# Varying an antibody against a Streptomyces PqqD family chaperone

The starting design is an antibody Fv that sits mainly along one helix of its target, a PqqD family chaperone from lasso peptide biosynthesis in Streptomyces. All structures and outcomes here are computed, and none has been confirmed by experiment.

Target sequence: MKLSLARDVTLTPVDSGAVLLDGRRGRYYQLNASGSAILHKLLDGDTPAAAAASLSESAPVSEERVHQDVLALVRSLSEADLVEVTQ

Starting design: VH: EVQLVQSGAEVKKPGSSVKVSCKASGYTSSRQFYSWVRQAPGQGLEWMGEIFGAFGFAYYAQKFQGRVTITADESTSTAYMELSSLRSEDTAVYYCARDNPSASEPSDYWGQGTLVTVSS VL: NFMLTQPHSVSESPGKTVTISCTRSSGSIGDNDVQWYQQRPGSAPTTVIYRNDFRPSGVPDRFSGSIDSSSNSASLTISGLKTEDEADYYCQSRDSDNIAAVFGGGTKLTVL

Co-folded model of the target and the binder:
Amino acid sequence: MKLSLARDVTLTPVDSGAVLLDGRRGRYYQLNASGSAILHKLLDGDTPAAAAASLSESAPVSEERVHQDVLALVRSLSEADLVEVTQ
Amino acid sequence: EVQLVQSGAEVKKPGSSVKVSCKASGYTSSRQFYSWVRQAPGQGLEWMGEIFGAFGFAYYAQKFQGRVTITADESTSTAYMELSSLRSEDTAVYYCARDNPSASEPSDYWGQGTLVTVSS
Amino acid sequence: NFMLTQPHSVSESPGKTVTISCTRSSGSIGDNDVQWYQQRPGSAPTTVIYRNDFRPSGVPDRFSGSIDSSSNSASLTISGLKTEDEADYYCQSRDSDNIAAVFGGGTKLTVL
């Protein structure tokens, strides 16, 4: 299973993280550095477990905390229709 | 037109555990959360936690941390909630709810509820 | 963490309009979506409003939701009140991390 950006959504890096722009609705969503890092790993096809393990090795954060952040990110981006889950 | 069907009522003794199932039928999207909510007799709704079925990650309300386990089996479209170390105040109707958070077509479905009675 | 505070009960006559408030104790009401649920006695809850002001299919348009940033509250408004609207109503929202959900204490609506 793979997370992908929804149609007409673009991801643009910025100094403190990233911005997703919904070109169809004219809305945007800002991500901080940790949200951006999580999203990039999931878009690259990492499983949530692999993303959590990788990020917890590179920062002083537990895998459990990364799991919570993944849940929050997926819910927030889904509520905004910015992502799709593909098979 | 998703339906959520929960397992039947249970009578439990203090100190034991209960596991309630919640089976979704009908077409479902891959972006769904299963939530568990309970309601003691004459009381309001209390959120216990949720799981994102596609990833299998669960989050628990602080009150239930350490006593509740929420799991999902995507192959059978079934979520489970297990509550351990039961006390009389755990007597409640336990509901599962499933949502697909979406800006354009959000949906929210509730199971029929499962009464769990804890008595000595 | 935060609380959602609702009036314990409200009542109004058929055909009139009632508004049920839901006040958030900390954080901004506008930052996390508010849902509203109806529960008739002996039944499971059903969703009447999600994401502040959207109605699911099959919910009458006399149900509406709104957000008021100045009072840090959400409101469920039921116009053209009918006896079948008599139920308990709960608001729900999430913490600032958009993870933990909290329900309001519930409001019993009586239609007399």
């Amino acid at each position: 299973m793979k997370l992908s950006l929804a149609r007409d959504v673009t991801l643009t890096p910025v100094d403190s993280g990233a911005v997703l722009l919904d070109g169809r609705r004219g809305r945007y969503y800002q991500l901080n550095a940790s949200g951006s890092a999580i999203l990039h790993k999931l878009l690259d096809g990492d499983t949530p477990a692999a993303a959590a393990a990788s990020l917890s090795e590179s920062a002083p954060v537990s895998e459990e905390r990364v799991h919570q952040d993944v849940l929050a990110l997926v819910r927030s981006l889904s509520e905004a229709d910015l992502v799709e889950v593909t098979q | 037109e998703v339906q959520l069907v929960q397992s039947g009522a249970e009578v439990k003794k203090p100190g034991s555990s209960v596991k309630v199932s919640c089976k979704a039928s009908g077409y479902t999207s891959s972006r769904q959360f299963y939530s568990w909510v309970r309601q003691a007799p004459g009381q309001g709704l209390e959120w216990m936690g949720e799981i994102f079925g596609a990833f299998g990650f669960a989050y628990y309300a602080q009150k239930f941390q350490g006593r509740v386990t929420i799991t999902a089996d995507e192959s059978t479209s079934t979520a489970y909630m297990e509550l351990s170390s039961l006390r009389s105040e755990d007597t409640a109707v336990y509901y599962c709810a499933r949502d697909n958070p979406s800006a354009s077509e959000p949906s929210d479905y509730w199971g029929q509820g499962t009464l769990v009675t804890v008595s000595s | 963490n935060f609380m959602l505070t609702q009036p314990h009960s409200v009542s109004e006559s058929p055909g009139k309009t009632v508004t049920i408030s839901c006040t958030r104790s900390s954080g901004s009401i506008g930052d996390n979506d508010v849902q509203w649920y109806q529960q008739r006695p002996g039944s499971a809850p059903t969703t009447v409003i999600y994401r502040n002001d959207f109605r699911p299919s099959g919910v009458p348009d006399r149900f509406s939701g709104s957000i008021d940033s100045s009072s840090n509250s959400a409101s469920l408004t039921i116009s053209g009140l009918k006896t079948e609207d008599e139920a308990d109503y709960y608001c729900q929202s999430r913490d600032s991390d958009n993870i933990a959900a909290v329900f309001g204490g519930g409001t019993k609506l009586t239609v007399l």

Antibody residues carry H: for the heavy chain or L: for the light chain, and target residues have no prefix. Numbering runs sequentially along each chain.

Target R75 lies at the center of the site, forming salt bridges with H:E50 and H:D99 while H:F33 and L:R94 rest against it. To one side, H:F52, H:F55 and H:F57 of CDR-H2 cover a hydrophobic patch that includes P48, V70, L71 and V74. To the other, CDR-H3 reaches over E79 and hydrogen bonds to D81. CDR-L3 meets the helix at A72, S76 and E79.

## H: R to N at position 31

What happens when asparagine replaces this CDR-H1 arginine? Predicted binding is about unchanged, so the start remains the running best. H:R31 touches S78 and V85 and hydrogen bonds to the V83 backbone. H:N31 keeps only V85, and CDR-H3 loses bonds to E79 and D81, suggesting that these interactions are dispensable here.

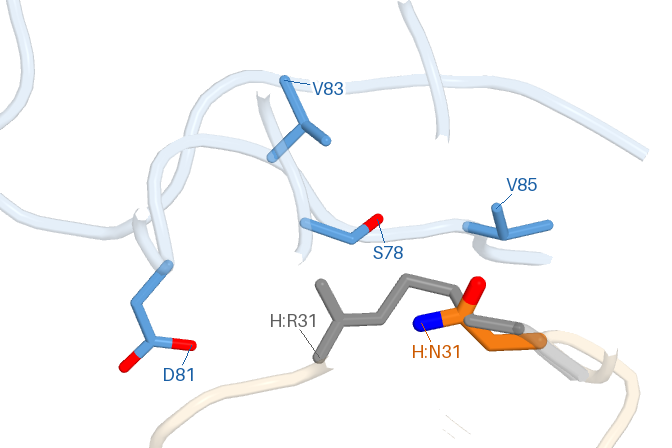
H: R to N at position 31, with the old side chain gray, the new one orange, and target S78, D81, V83 and V85 blue. Dashes in these pictures mark polar contacts in a single prediction; the text counts only contacts that most of the models share.

## H: S to R at position 102

How does arginine fare in place of this CDR-H3 serine? The variant ranks far worse. H:S102 hydrogen bonds to D81, whereas the mutated antibody has no reliable placement on the target. Arginine could pair with aspartate in principle, but it may be too long for this spot.

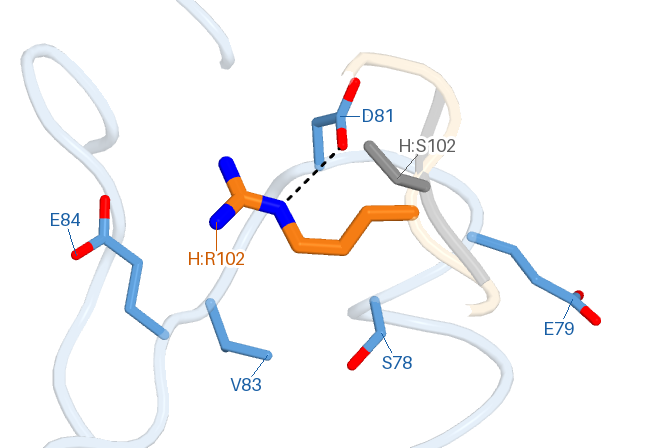
H: S to R at position 102, near target S78, E79 and D81.

## L: I to Q at position 99

What does a polar side chain do here in CDR-L3? It sharply reduces predicted binding. L:I99 rests on A72, and with glutamine the pose becomes uncertain. An amide needs hydrogen bond partners, which alanine's methyl group cannot supply, so this may be a costly place to bury one.

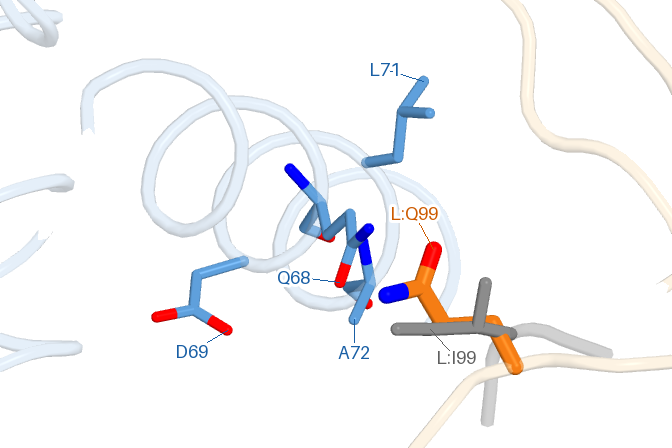
L: I to Q at position 99, overlaid on the earlier pose beside target Q68, L71 and A72.

## H: S to Y at position 104

How does a tyrosine ring compare with serine here? The two rank about level, and serine stays. H:S104 hydrogen bonds to D81, while H:Y104 leans on R25 and D81 and bonds to R27. Elsewhere, V85 swaps H:R31 for H:A54 as its partner, and H:F55 loses V70 and V74. The gains and losses may cancel.

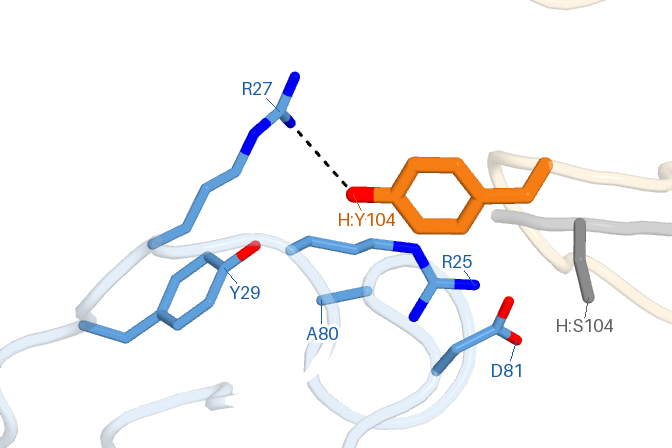
H: S to Y at position 104, with target R25, R27 and D81.

## H: F to R at position 57

What if this CDR-H2 ring gives way to a positive charge? Predicted binding is greatly reduced, and no dependable pose emerges. H:F57 lies against P48, H67, V70 and L71. That largely nonpolar surface probably cannot repay arginine for the water it must shed.

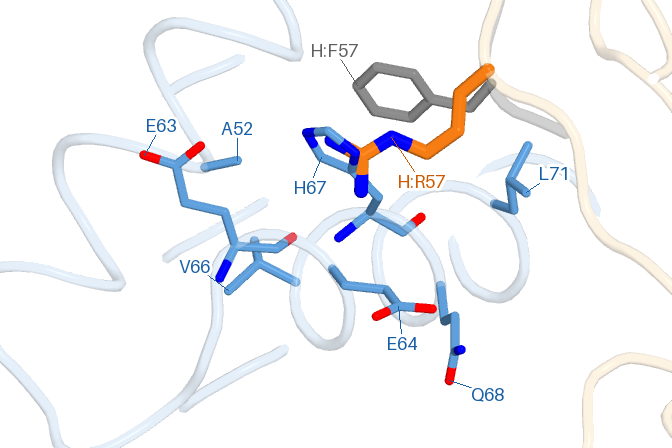
H: F to R at position 57, overlaid on the earlier pose near target H67, Q68 and L71.

## H: F to L at position 33

Can leucine stand in for this CDR-H1 phenylalanine? It ranks far worse, with no clear position for the antibody. H:F33 contacts R75, and aromatic rings can interact favorably with arginine's flat, charged tip. Leucine is also hydrophobic but has no such face, which may explain the drop.

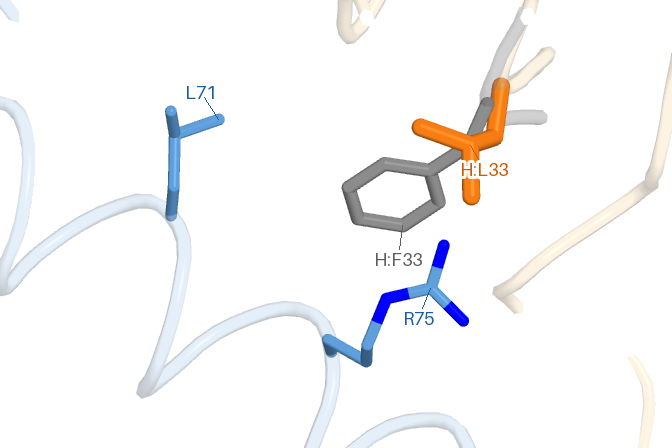
H: F to L at position 33, overlaid on the earlier pose with target L71 and R75.

## H: Y to N at position 59

What comes of shrinking this CDR-H2 tyrosine to asparagine? Predicted binding improves, and the variant becomes the running best. H:Y59 touches Q68, while H:N59 touches both Q68 and L71. H:Q65 gains a hydrogen bond to E64, although H:A54 leaves M1 and L:I99 leaves A72. The smaller residue may let this part of the antibody settle closer to the helix.

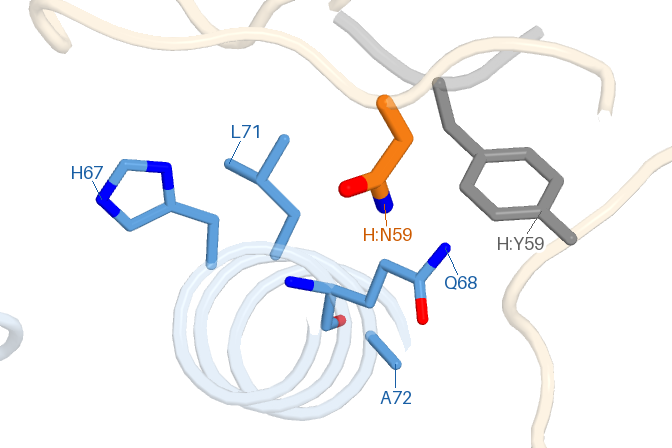
H: Y to N at position 59, beside target H67, Q68, L71 and A72.

## H: S to K at position 104

With H:N59 carried forward, what does lysine do near D81? The ranking hardly moves, and the mutation is not kept. H:S104 bonds to D81 through its backbone, but H:K104 finds no lasting partner. H:R31 and H:S102 also lose their links to D81, perhaps offset by H:A54 reaching M1 and H:P101 reaching R75.

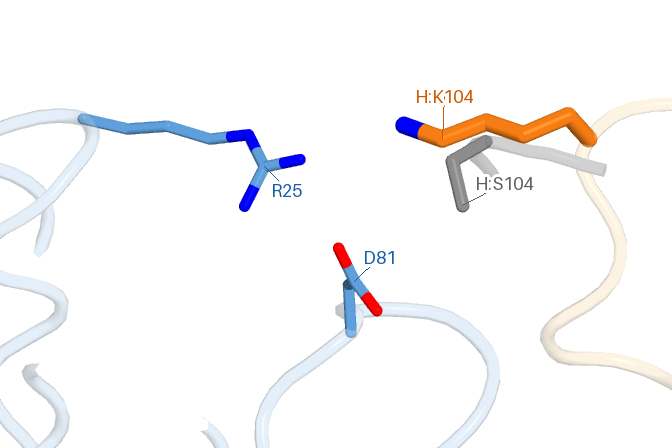
H: S to K at position 104, with target R25 and D81.

## H: S to R at position 104

And arginine at the same position? Predicted binding is again essentially unchanged, so serine remains. H:R104 replaces the backbone bond with a salt bridge to D81, but H:R31 loses its own bridge to D81 and its bond to V83, and H:S102 lets go of D81. The aspartate seems merely to change partners.

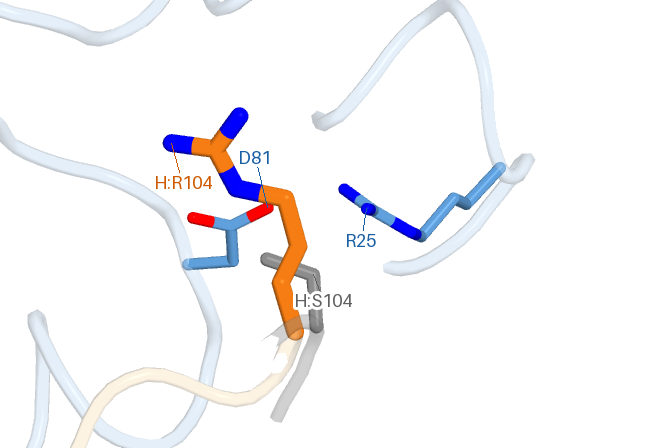
H: S to R at position 104, with target R25 and D81.

## L: R to N at position 94

What follows from removing the positive charge beside target R75? The variant ranks far worse and cannot be placed with confidence. Although like charges repel, L:R94 also lies directly against R75. Arginines can stack when acidic groups are nearby, so this contact may be worth more than the repulsion costs.

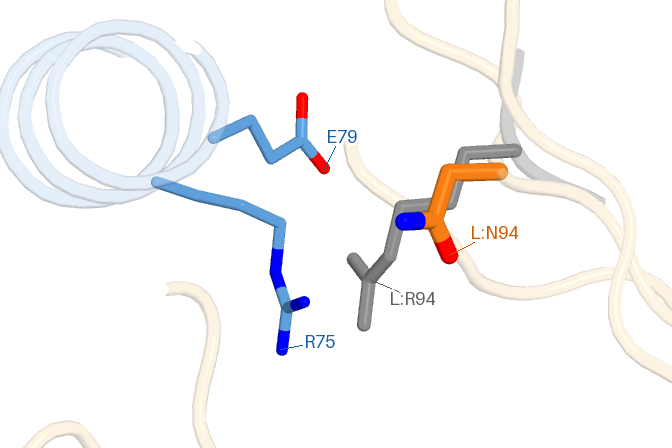
L: R to N at position 94, overlaid on the earlier pose near target R75 and E79.

## L: D to W at position 97

How does tryptophan compare with this CDR-L3 aspartate? Predicted binding is reduced. L:D97 forms a salt bridge with R65. In a shifted pose, L:W97 instead meets Y29, S76 and L77 and makes a backbone hydrogen bond with Q30. H:R31 loses D81 and V83, and H:F52 loses V74, so the new contacts apparently fail to replace the old.

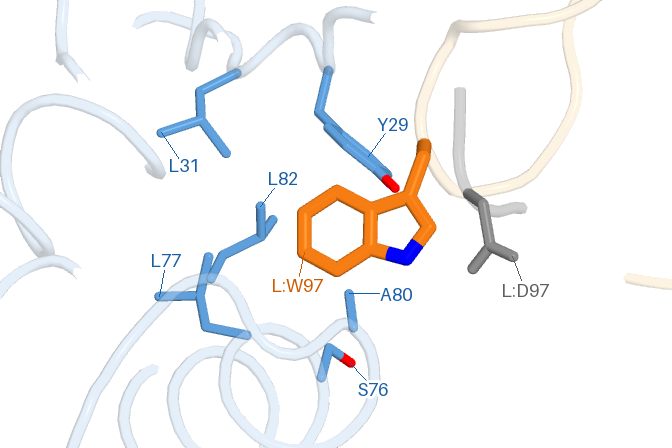
L: D to W at position 97, with the old binder overlaid on the new pose near target Y29, S76 and L77.

## H: P to S at position 101

What happens when this CDR-H3 proline becomes serine? The variant ranks worse. H:P101 rests against E79, whereas H:S101 bonds to it backbone to backbone. Hydrogen bonds from H:S102 to D81 and from L:N98 to E79 disappear. Proline restricts the backbone and may hold the loop in a useful shape.

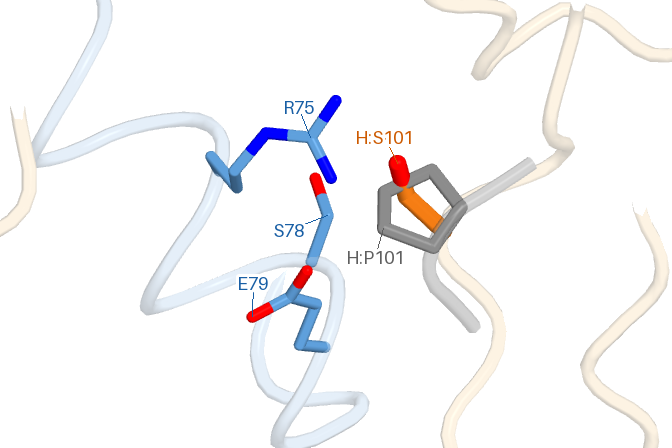
H: P to S at position 101, beside target R75, S78 and E79.

## L: R to W at position 94

Would an aromatic neighbor suit R75 on the light chain side? Predicted binding falls steeply. The contact between L:R94 and R75 gives way to an unresolved pose. Since both asparagine and tryptophan fare badly, arginine's charge or its long, flexible shape may matter, though the contacts cannot say which.

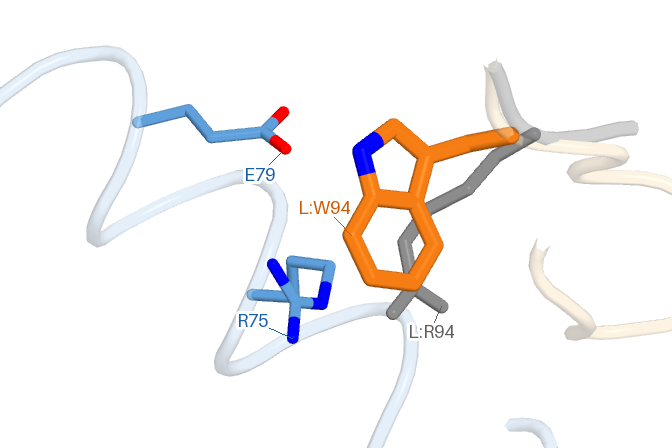
L: R to W at position 94, overlaid on the earlier pose with target R75 and E79.

## H: E to Y at position 50

What does exchanging this CDR-H2 glutamate for tyrosine do? It reduces predicted binding. H:E50 forms a salt bridge with R75, while H:Y50 makes no consistent contact and the antibody adopts a different pose. The charge pair probably helps set the antibody's position along the helix.

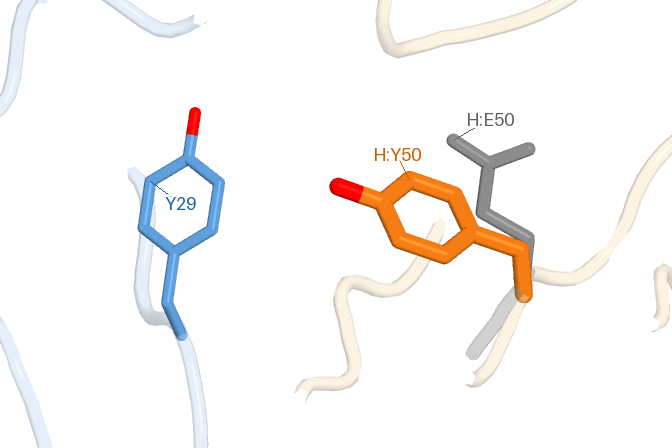
H: E to Y at position 50, with the old binder overlaid on the new pose near target Y29.

## H: N to F at position 100

How does phenylalanine fare at this CDR-H3 position? It ranks better and joins H:N59 in the running best. H:N100 has no stable target contact, but H:F100 lies against R75, S78 and E79, plausibly covering their nonpolar portions. The light chain engages further too: L:R51 meets A80, L:F54 meets R27, and the L:N98 backbone bonds to R75. These gains appear to outweigh the polar links lost by H:R31 and H:Q65.

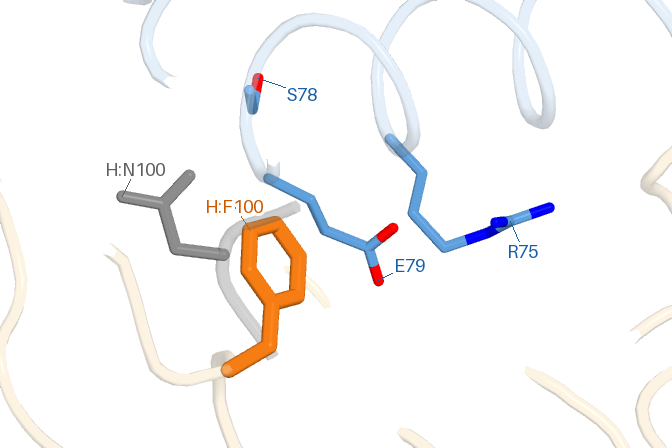
H: N to F at position 100, with the old binder overlaid on the new pose beside target R75, S78 and E79.

## L: I to Q at position 99, alongside H:N59 and H:F100

Does glutamine behave differently in the updated running best? Once more it ranks far worse, without a trustworthy pose. L:I99 now touches Q68 instead of A72. The preference for isoleucine therefore seems to go beyond one partner and may involve the shape of CDR-L3 itself.

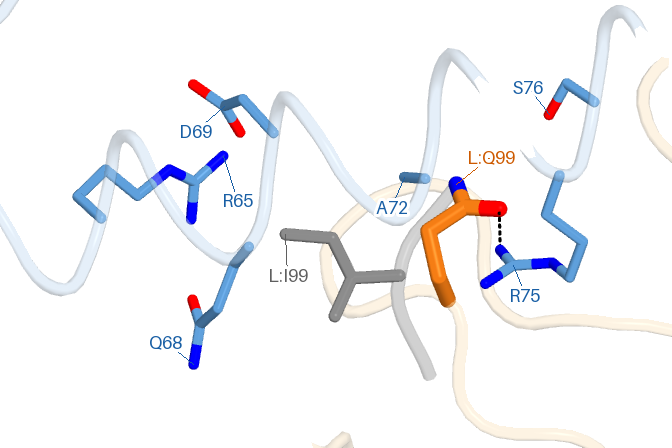
L: I to Q at position 99, near target Q68, D69 and A72.

## H: F to L at position 57

What does leucine do in place of this CDR-H2 phenylalanine? Predicted binding is improved, and the mutation is kept. In the running best, H:F57 touches only H67. H:L57 reaches P48, V70 and L71 as well, while H:F55 gives up L71. Together with the arginine variant, this suggests a nonpolar site that a compact, branched side chain fits better in the present pose.

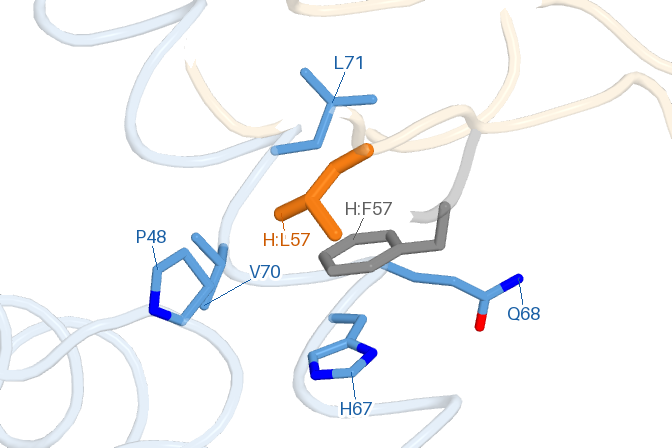
H: F to L at position 57, among target P48, H67, V70 and L71.

## The design with H:L57, H:N59 and H:F100

The overall best carries three heavy chain mutations: Y to N at position 59, N to F at position 100 and F to L at position 57. It ranks far better than the start, and its interface is predicted with confidence.

Its sequence: VH: EVQLVQSGAEVKKPGSSVKVSCKASGYTSSRQFYSWVRQAPGQGLEWMGEIFGAFGLANYAQKFQGRVTITADESTSTAYMELSSLRSEDTAVYYCARDFPSASEPSDYWGQGTLVTVSS VL: NFMLTQPHSVSESPGKTVTISCTRSSGSIGDNDVQWYQQRPGSAPTTVIYRNDFRPSGVPDRFSGSIDSSSNSASLTISGLKTEDEADYYCQSRDSDNIAAVFGGGTKLTVL

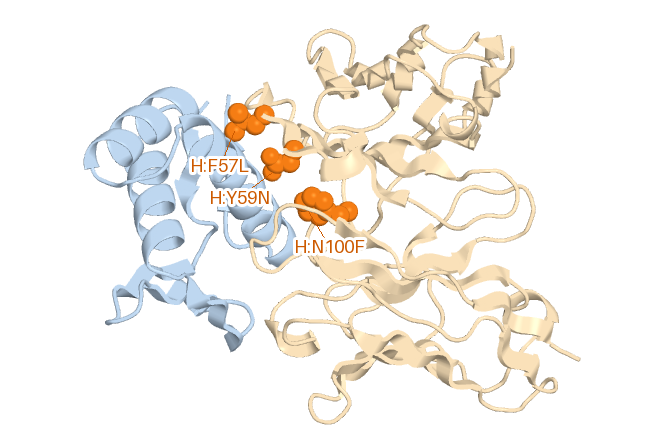
The whole complex, with the target pale blue, the antibody pale orange and the side chains that differ from the start as orange spheres.

## What this target wants from a binder

The predictions favor surrounding R75 with an acid at H:E50, an aromatic ring at H:F33 and an arginine at L:R94. Every replacement tried at these positions ranks lower, even those that remove an apparent charge conflict.

On the patch formed by P48, V70, L71 and V74, they favor nonpolar side chains such as H:F52, H:F55 and H:L57. The small amide of H:N59 suits its edge, where it bonds to the Q68 backbone in the best design.

From S78 to D81, the preferred CDR-H3 has a ring at H:F100, proline at H:P101 and a small hydrogen bond donor at H:S102. CDR-L3 does best with acidic L:D97 facing R65 and hydrophobic L:I99 against the helix. H:R31 and H:S104 tolerate the mutations tried, without gaining from them.

For predicted binding, the changes to avoid are arginine in place of H:L57 or H:S102, glutamine in place of L:I99, serine in place of H:P101, and bulky rings in place of the acids that form salt bridges with R65 and R75.